Mutating a nanobody against an Mce-associated membrane protein

The site on this Mce-associated membrane protein from Streptomyces poses a mixed chemical problem. Greasy side chains lie among charges of both signs and proline-rich loops with exposed backbone, so a binder must cover nonpolar surface without stranding polar groups. The structures and effects on binding described here are a model's plausible guesses, and none has been measured.

Target sequence: MPDAPLPNGGAPATTSLSSAPTPRSSTPWTGPASNADQDLPSDVAKVATAFTLAFVQHDARAGGDRSFATAGVRAAKFASGELAKALPQERPGQAAPWAALRAEQAVTTAEITSVVVPDGAPPPTATSALVRVAYTLTTTPVAGAPRKERDHLALRLEPTPDGWRVTALPWS

Starting nanobody: QVQLQESGGGLVQPGGSLRLSCAASGTTSDLLFMGWYRQAPGKERELVASIVGEDDIYYAESVEGRFTISRDNVKNTLYLQMNSLKPEDTAMYYCRDKIDQSWGQGTQVTVSS

Modelled complex:
């Protein structure tokens, strides 16, 4: 493709040239040619990624995490408000999933596969961002084959004096 | 052990209503990060409705306007009011605590004429 990317998104991806000119004429494909992933600020994407990795990764080997909530302690660093208070708490509902990981001395690791504005969500503003983080989660037991699952989180982020922070998990 | 108990499912005709309940013992979050999910036979589990923060509520497009999620912090119970039920709402419905990433056992909803 010889064309440089252009901010205006005119015709069929055309040309190395300027393209700020006239309103484009209609074409058969005037349907949605979305570039929504290009609207997400880098700061927001970095915090969303860091939160997601911290939230979903566990190390249940001997000498690793002390409990399921250890991941929440790490994730709380990227959160604020009620979510940041809740994440570090040990909760009775965590006992069974933690025991399952401990039984295998498993490590869960995540590979981020996309970080975008969710379909149908408003674009980010100076005060709020909705972000969908998709990832592949690998559970690696000490013995046996790793298991892979695809999943995602939906996050709301808001600015604080220390930067953007996750404040909610709207549909995760 | 299991800290979430769903109830309120049943058989109902199209257009009918049901209210699901999720008793959530042991949580300290005041039900702020809870959600309802459903799974129809042969399909993946999907989010139906979720509470995030004090007044922040999300609904799946397929149920918006028909379903209402709510909470009662005195009874420590999450609710899903389901109105105008359709056959496609037939599924096992689950309550989830998003912080724990844990699931209840589910309650069956069947919408059939």
């Amino acid at each position: 493709m010889p064309d440089a990317p252009l901010p205006n998104g005119g015709a069929p991806a055309t040309t190395s040239l300027s393209s700020a000119p006239t309103p484009r004429s209609s074409t058969p494909w005037t349907g949605p040619a979305s570039n929504a992933d290009q609207d997400l600020p880098s700061d927001v994407a970095k915090v969303a990624t860091a939160f997601t990795l911290a939230f979903v990764q566990h190390d249940a080997r001997a000498g690793g995490d002390r409990s399921f909530a250890t991941a929440g302690v790490r994730a709380a660093k990227f959160a604020s408000g009620e979510l940041a208070k809740a994440l570090p708490q040990e909760r009775p509902g965590q006992a069974a999933p933690w025991a399952a990981l401990r039984a295998e001395q498993a490590v869960t690791t995540a590979e981020i596969t996309s970080v975008v504005v969710p379909d149908g969500a408003p674009p980010p503003t100076a005060t709020s961002a909705l972000v969908r983080v998709a990832y592949t989660l690998t559970t690696t037991p000490v013995a046996g084959a790793p298991r892979k699952e695809r999943d995602h989180l939906a996050l709301r982020l808001e600015p604080t004096p220390d930067g953007w922070r996750v404040t909610a998990l709207p549909w995760s | 052990q299991v800290q979430l108990q769903e109830s309120g499912g049943g058989l109902v005709q199209p257009g009918g209503s049901l209210r699901l309940s999720c008793a959530a013992s042991g949580t300290t979050s005041d039900l702020l990060f809870m959600g309802w999910y459903r799974q129809a036979p042969g399909k993946e589990r999907e989010l139906v409705a979720s509470i995030v923060g004090e007044d922040d509520i999300y609904y799946a497009e397929s149920v918006e306007g028909r379903f209402t999620i709510s909470r009662d912090n005195v009874k420590n119970t999450l609710y899903l009011q389901m109105n105008s039920l359709k056959p496609e709402d037939t599924a096992m419905y689950y309550c989830r605590d998003k912080i724990d990433q844990s699931w209840g056992q589910g309650t069956q909803v069947t919408v059939s004429s």

Residues are numbered sequentially along each chain, not by an antibody scheme. All mutations are in the nanobody, and each mutant is built from and compared with the working design, the best so far.

The first mutant is S50F/V52L/K98F. Ser50 hydrogen bonds to the backbone of the target's Pro170, Val52 rests against Ala168 and Pro170, and Lys98 lies on Leu169 while bonding to the backbone of Leu169 and Pro170. The mutant comes out behind in the prediction, with no reliable placement on the target. Trading polar groups for bulk probably suits this stretch of backbone poorly.

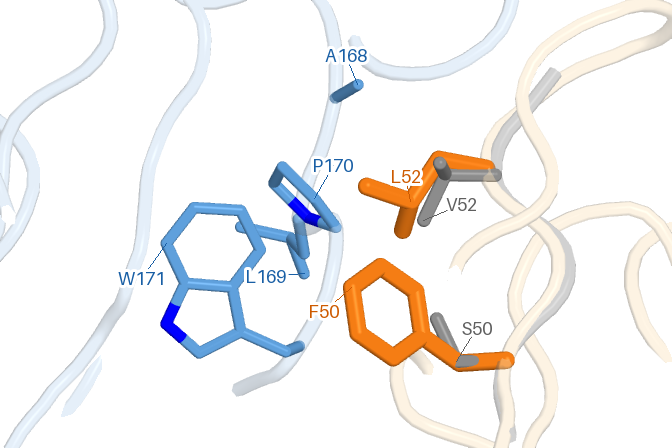
V52L and S50F near the target's Ala168 to Trp171, with old side chains gray, new ones orange and target residues blue. Here and below, any dashes link polar atoms that lie close in one sampled model; some don't hold up in repeat predictions, and the text doesn't count them.

Q101E alters a CDR3 glutamine that leans on the target's Phe55. It is expected to hurt, and the model finds no convincing pose. The two side chains are nearly identical in shape, so the likely cost is a negative charge against a nonpolar ring.

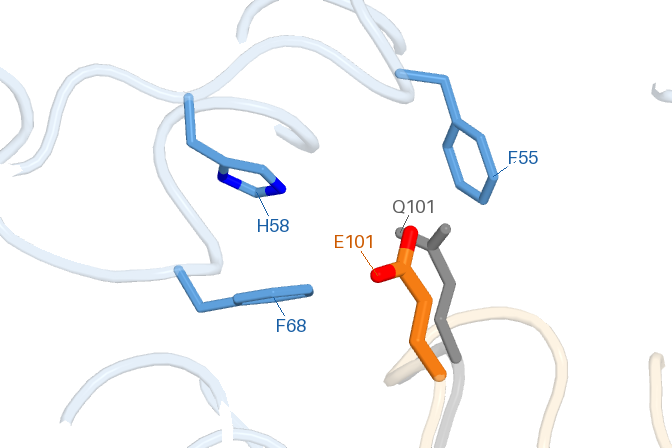
Q101E with the target's Phe55, His58 and Phe68.

F33Y/V52Q/K98V changes Val52 and Lys98 again, along with Phe33, which sits against the target's Glu82, Leu83 and Ala86. This combination falls behind in the prediction and docks uncertainly. It may put polar groups onto greasy surface while removing useful hydrogen bonds at position 98.

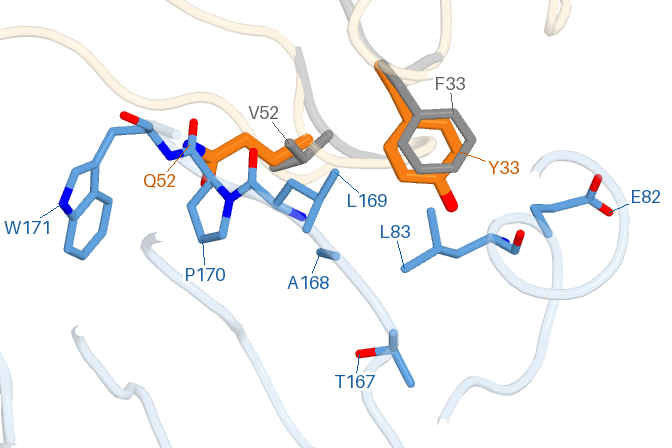
F33Y and V52Q with the target's Glu82, Leu83 and Thr167 to Trp171.

In Y58L/K98W/D100K, Lys98 changes together with Tyr58, which grazes the target's Pro170 and Trp171, and Asp100, which forms a salt bridge to Arg91, hydrogen bonds to Gln94 and touches Gly93. The prediction puts the mutant behind, without a dependable pose. Lysine beside Arg91 could be repelled and tryptophan could be too large, but the effects cannot be separated.

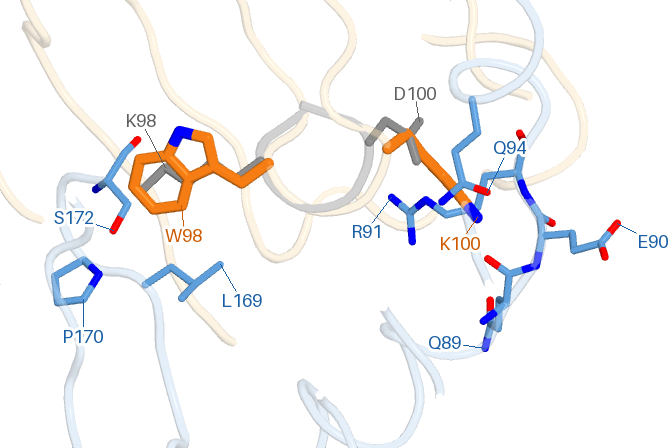
K98W and D100K near the target's Arg91, Gln94, Leu169 and Pro170.

F33Y/Y58T/D97G replaces Phe33, the lightly engaged Tyr58, and Asp97, another salt-bridge partner of the target's Arg91. These mutations are expected to hurt, and no clear binding mode emerges. Glycine gives up the charge pair and may loosen CDR3.

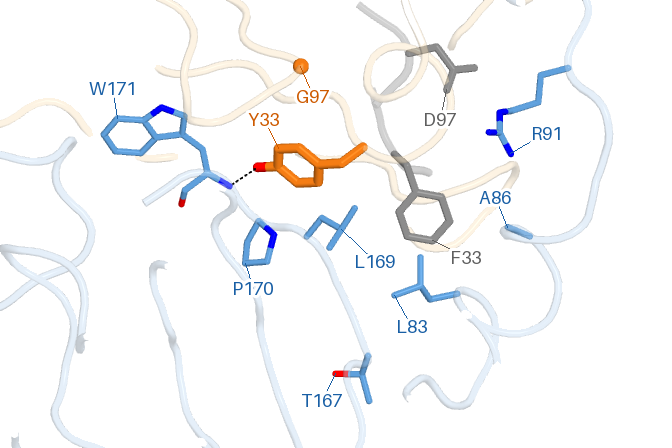
F33Y and D97G near the target's Leu83, Ala86 and Arg91.

Y59N/K98H/D100E combines a change at Tyr59, which makes no lasting contact, with changes at Lys98, on the target's Leu169, and Asp100, beside Arg91. It comes out far ahead in the prediction and becomes the working design. The pose shifts. His98 keeps the bond to the Leu169 backbone and packs against both Leu169 and Trp171. Glu100 makes no salt bridge but bonds to the backbone of Gly93, while Asn59 stays uninvolved. The nanobody's Ile99 gains contact with the target's Leu83 and Ala86. Histidine's ability to both pack and hydrogen bond may matter, though no mutation can be credited alone.

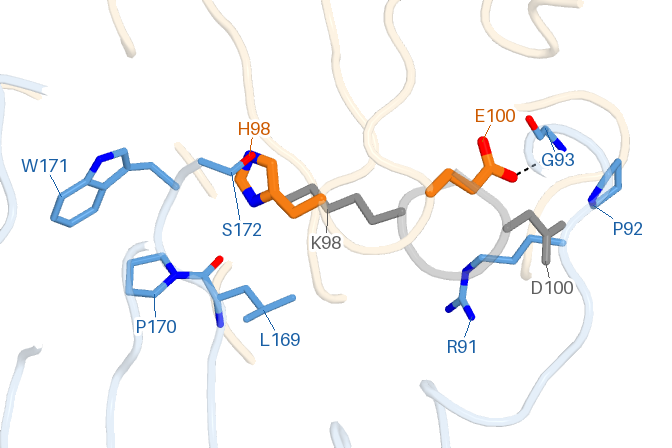
D100E and K98H with the target's Arg91 to Gly93 and Leu169 to Ser172.

Y58L is next tried alone, at a tyrosine that now has no consistent target contact. It is expected to help and is carried forward. Leu58 packs against the target's Trp171, and as the pose adjusts, the backbones of the nanobody's Val52 and Glu54 bond to the target's Arg156 and Glu82, respectively. A smaller nonpolar side chain seems to let CDR2 settle closer. The earlier setback with Y58L therefore probably came from the residues around it.

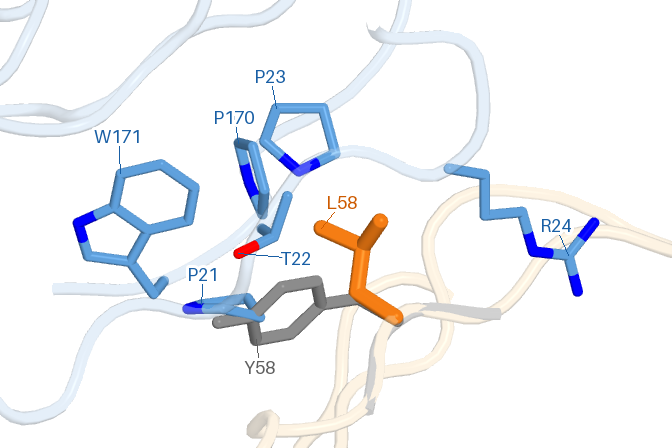
Y58L with the target's Pro21 to Arg24, Pro170 and Trp171.

G53H/E54K/H98L alters Gly53, which brushes the target's Glu82, Glu54, whose backbone bonds to Glu82 while its like charge sits nearby, and His98, on Leu169. The mutant lands far behind in the prediction, with no trustworthy pose. Lysine might relieve the repulsion, but leucine has no side-chain hydrogen bond to offer and the loop may need its glycine.

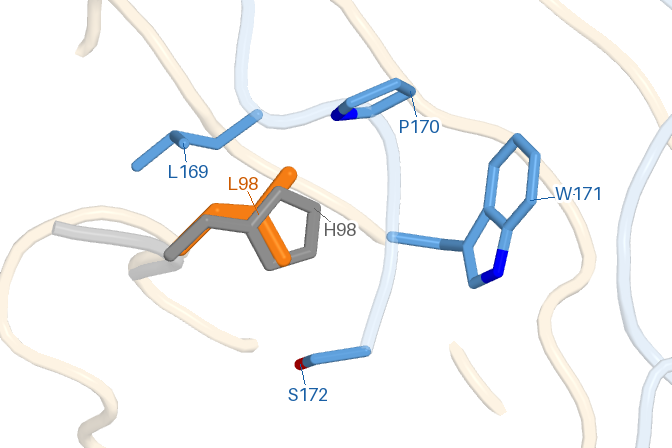
H98L with the target's Leu169 to Ser172.

S29P/F33Y/D56I involves Ser29, at the fringe of the target's Gln89 and Arg91, Phe33, now on Glu82, Leu83 and Ala168, and Asp56, paired with Arg156. It is expected to hurt badly. The nanobody docks differently, with Tyr33 on the target's Leu53, Ala54 and Phe78, Ile56 against Asp59, and Pro29 making no stable contact. Losing the salt bridge may help dislodge the earlier pose.

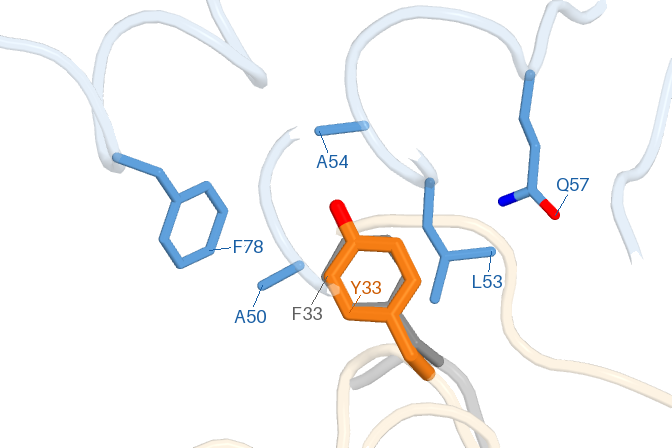
F33Y with the target's Leu53, Ala54 and Phe78.

I57N replaces an isoleucine with no regular target contact. The prediction is about level, and the mutation is not kept. The pose moves, but Asn57 also finds no partner, which probably explains the indifference.

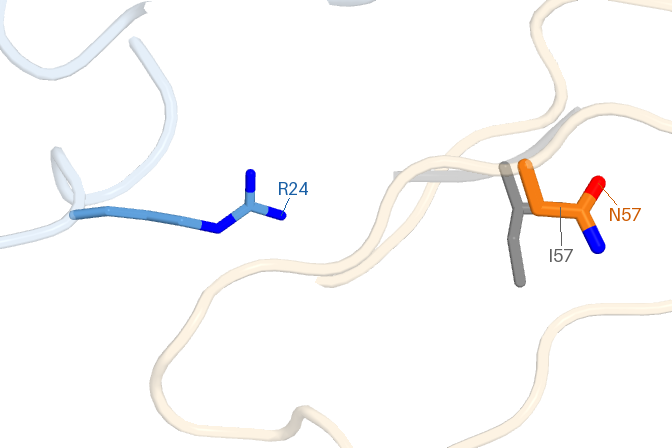
I57N with the target's Arg24.

F33Y/N59Y/H98G changes Phe33 on its patch around the target's Leu83, Asn59, which now skims Pro21, and His98 on Leu169. The mutant comes out far behind in the prediction and has no well-defined pose. Glycine removes the histidine's packing, a plausible cause. Tyr33 has appeared only in unfavorable mutants, though always alongside other mutations.

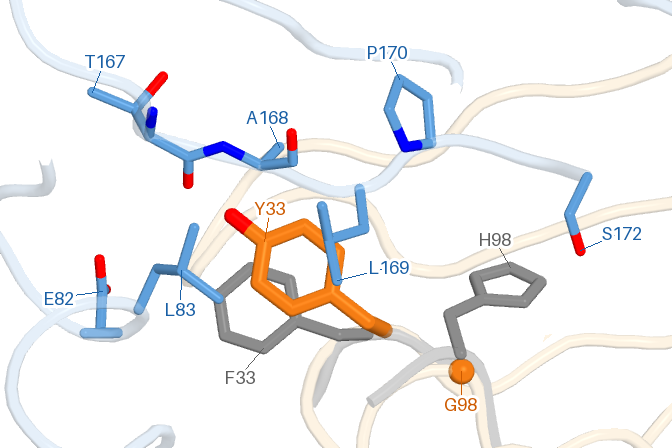
F33Y and H98G near the target's Glu82, Leu83 and Leu169.

S29V/G53R/D56P replaces Ser29 and Gly53, both only just in contact with the target, and Asp56, the partner of its Arg156. The set is expected to hurt greatly, and the placement becomes uncertain. The salt bridge is again removed, and adding proline while losing glycine may distort CDR2.

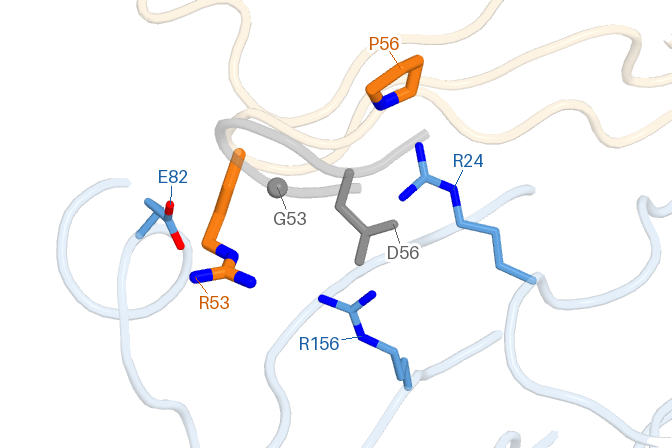
G53R and D56P with the target's Arg24, Glu82 and Arg156.

S29L/D55T/E100L changes the peripheral Ser29, Asp55, which has no steady partner, and Glu100, which lies along the target's Arg91, Gly93 and Gln94 and bonds to the Gly93 backbone. It trails by a wide margin in the prediction, with no credible pose. Leucine may be too greasy for this polar loop.

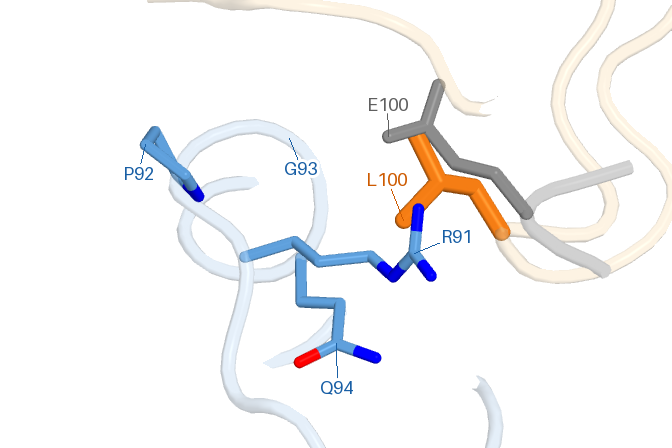
E100L with the target's Arg91 to Gln94.

S50F alone replaces the serine bonded to the backbone of the target's Pro170. It is expected to hurt severely, and the model cannot dock the mutant with confidence. Here a single mutation is responsible, most likely because phenylalanine both loses the hydrogen bond and crowds a tight space.

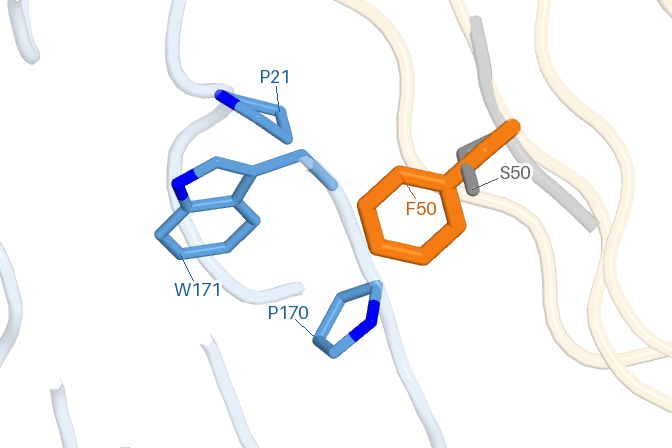
S50F with the target's Pro21, Pro170 and Trp171.

E100P changes only the glutamate lying along the target's Arg91 to Gln94 loop. The prediction places it far behind, again without a reliable pose. Proline cannot donate a hydrogen bond and restricts the backbone, either of which could spoil the fit of CDR3.

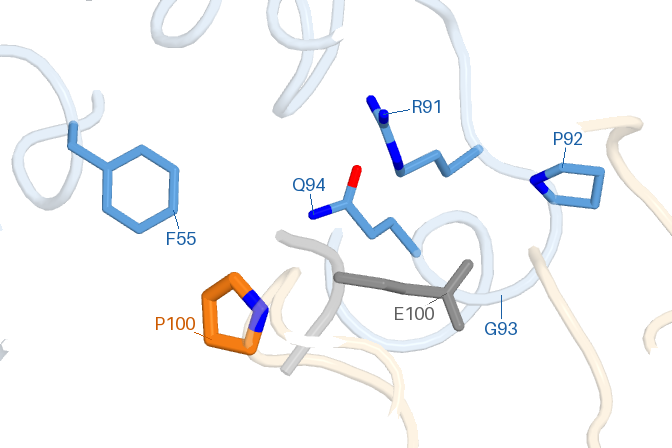
E100P with the target's Phe55 and Arg91 to Gln94.

S29T/E54S/E100S alters Ser29, at the edge of the target's Arg91, Glu54, close to the like-charged Glu82, and Glu100, bonded to the Gly93 backbone. It comes out ahead in the prediction and becomes the working design. Thr29 hydrogen bonds to the target's Arg91 and packs on Pro92. Ser54 keeps the backbone bond to Glu82 and adds one from its side chain, while Ser100 bonds to the Pro92 backbone and touches Gln94. As the pose shifts, the nanobody's Leu4 and Ala24 reach Pro92 and its Asp30 pairs with Arg91, although Val52 loses its bond to Arg156. Small hydroxyl groups appear to suit these polar spots, and Ser54 probably also relieves repulsion, but their separate shares are unknown.

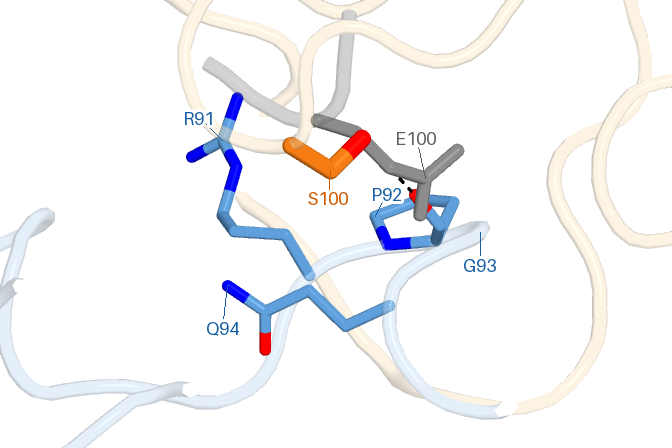
E100S with the target's Arg91 to Gln94.

This mutant is the best design overall. It carries S29T/E54S/Y58L/Y59N/K98H/D100S relative to the start, comes out far ahead of it in the prediction, and has a confidently modelled interface.

Final nanobody: QVQLQESGGGLVQPGGSLRLSCAASGTTTDLLFMGWYRQAPGKERELVASIVGSDDILNAESVEGRFTISRDNVKNTLYLQMNSLKPEDTAMYYCRDHISQSWGQGTQVTVSS

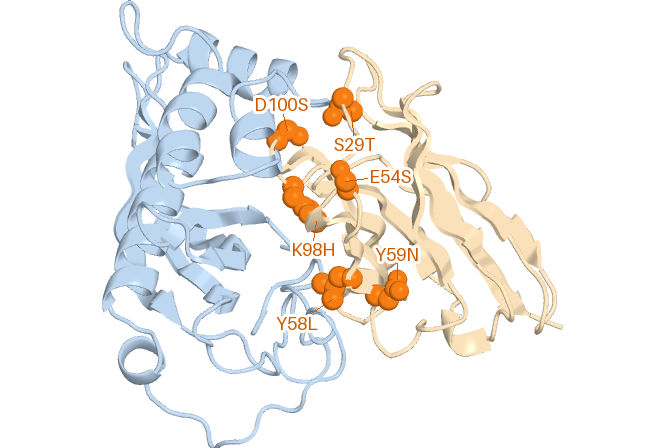
The final complex, with the target pale blue, the nanobody pale orange and side chains that differ from the start as orange spheres.

Along the target's Leu169 to Ser172, the predictions favor backbone hydrogen bonds framed by compact packing. The nanobody's Ser50, His98 and Tyr37 supply the bonds, while Leu47, Val52 and Leu58 cover Pro170 and Trp171. The target's helical patch around Leu83 and Ala86 takes nonpolar side chains, here Phe33 and Ile99, and its Phe55 is better met by neutral Gln101 than by an acid. The target's Arg91 pairs with Asp30 and Asp97, and its Arg156 with Asp56. Small hydroxyl side chains at nanobody positions 29, 54 and 100, tested only together, are favored beside the target's Arg91, Glu82 and Pro92.

The clearest things to avoid, according to the predictions, are phenylalanine at nanobody position 50, proline at 100 and glutamate at 101. Tyrosine at 33, loss of Gly53, Asp56 or Asp97, and nonpolar residues at 98 are also disfavored, though only on the evidence of combined mutations.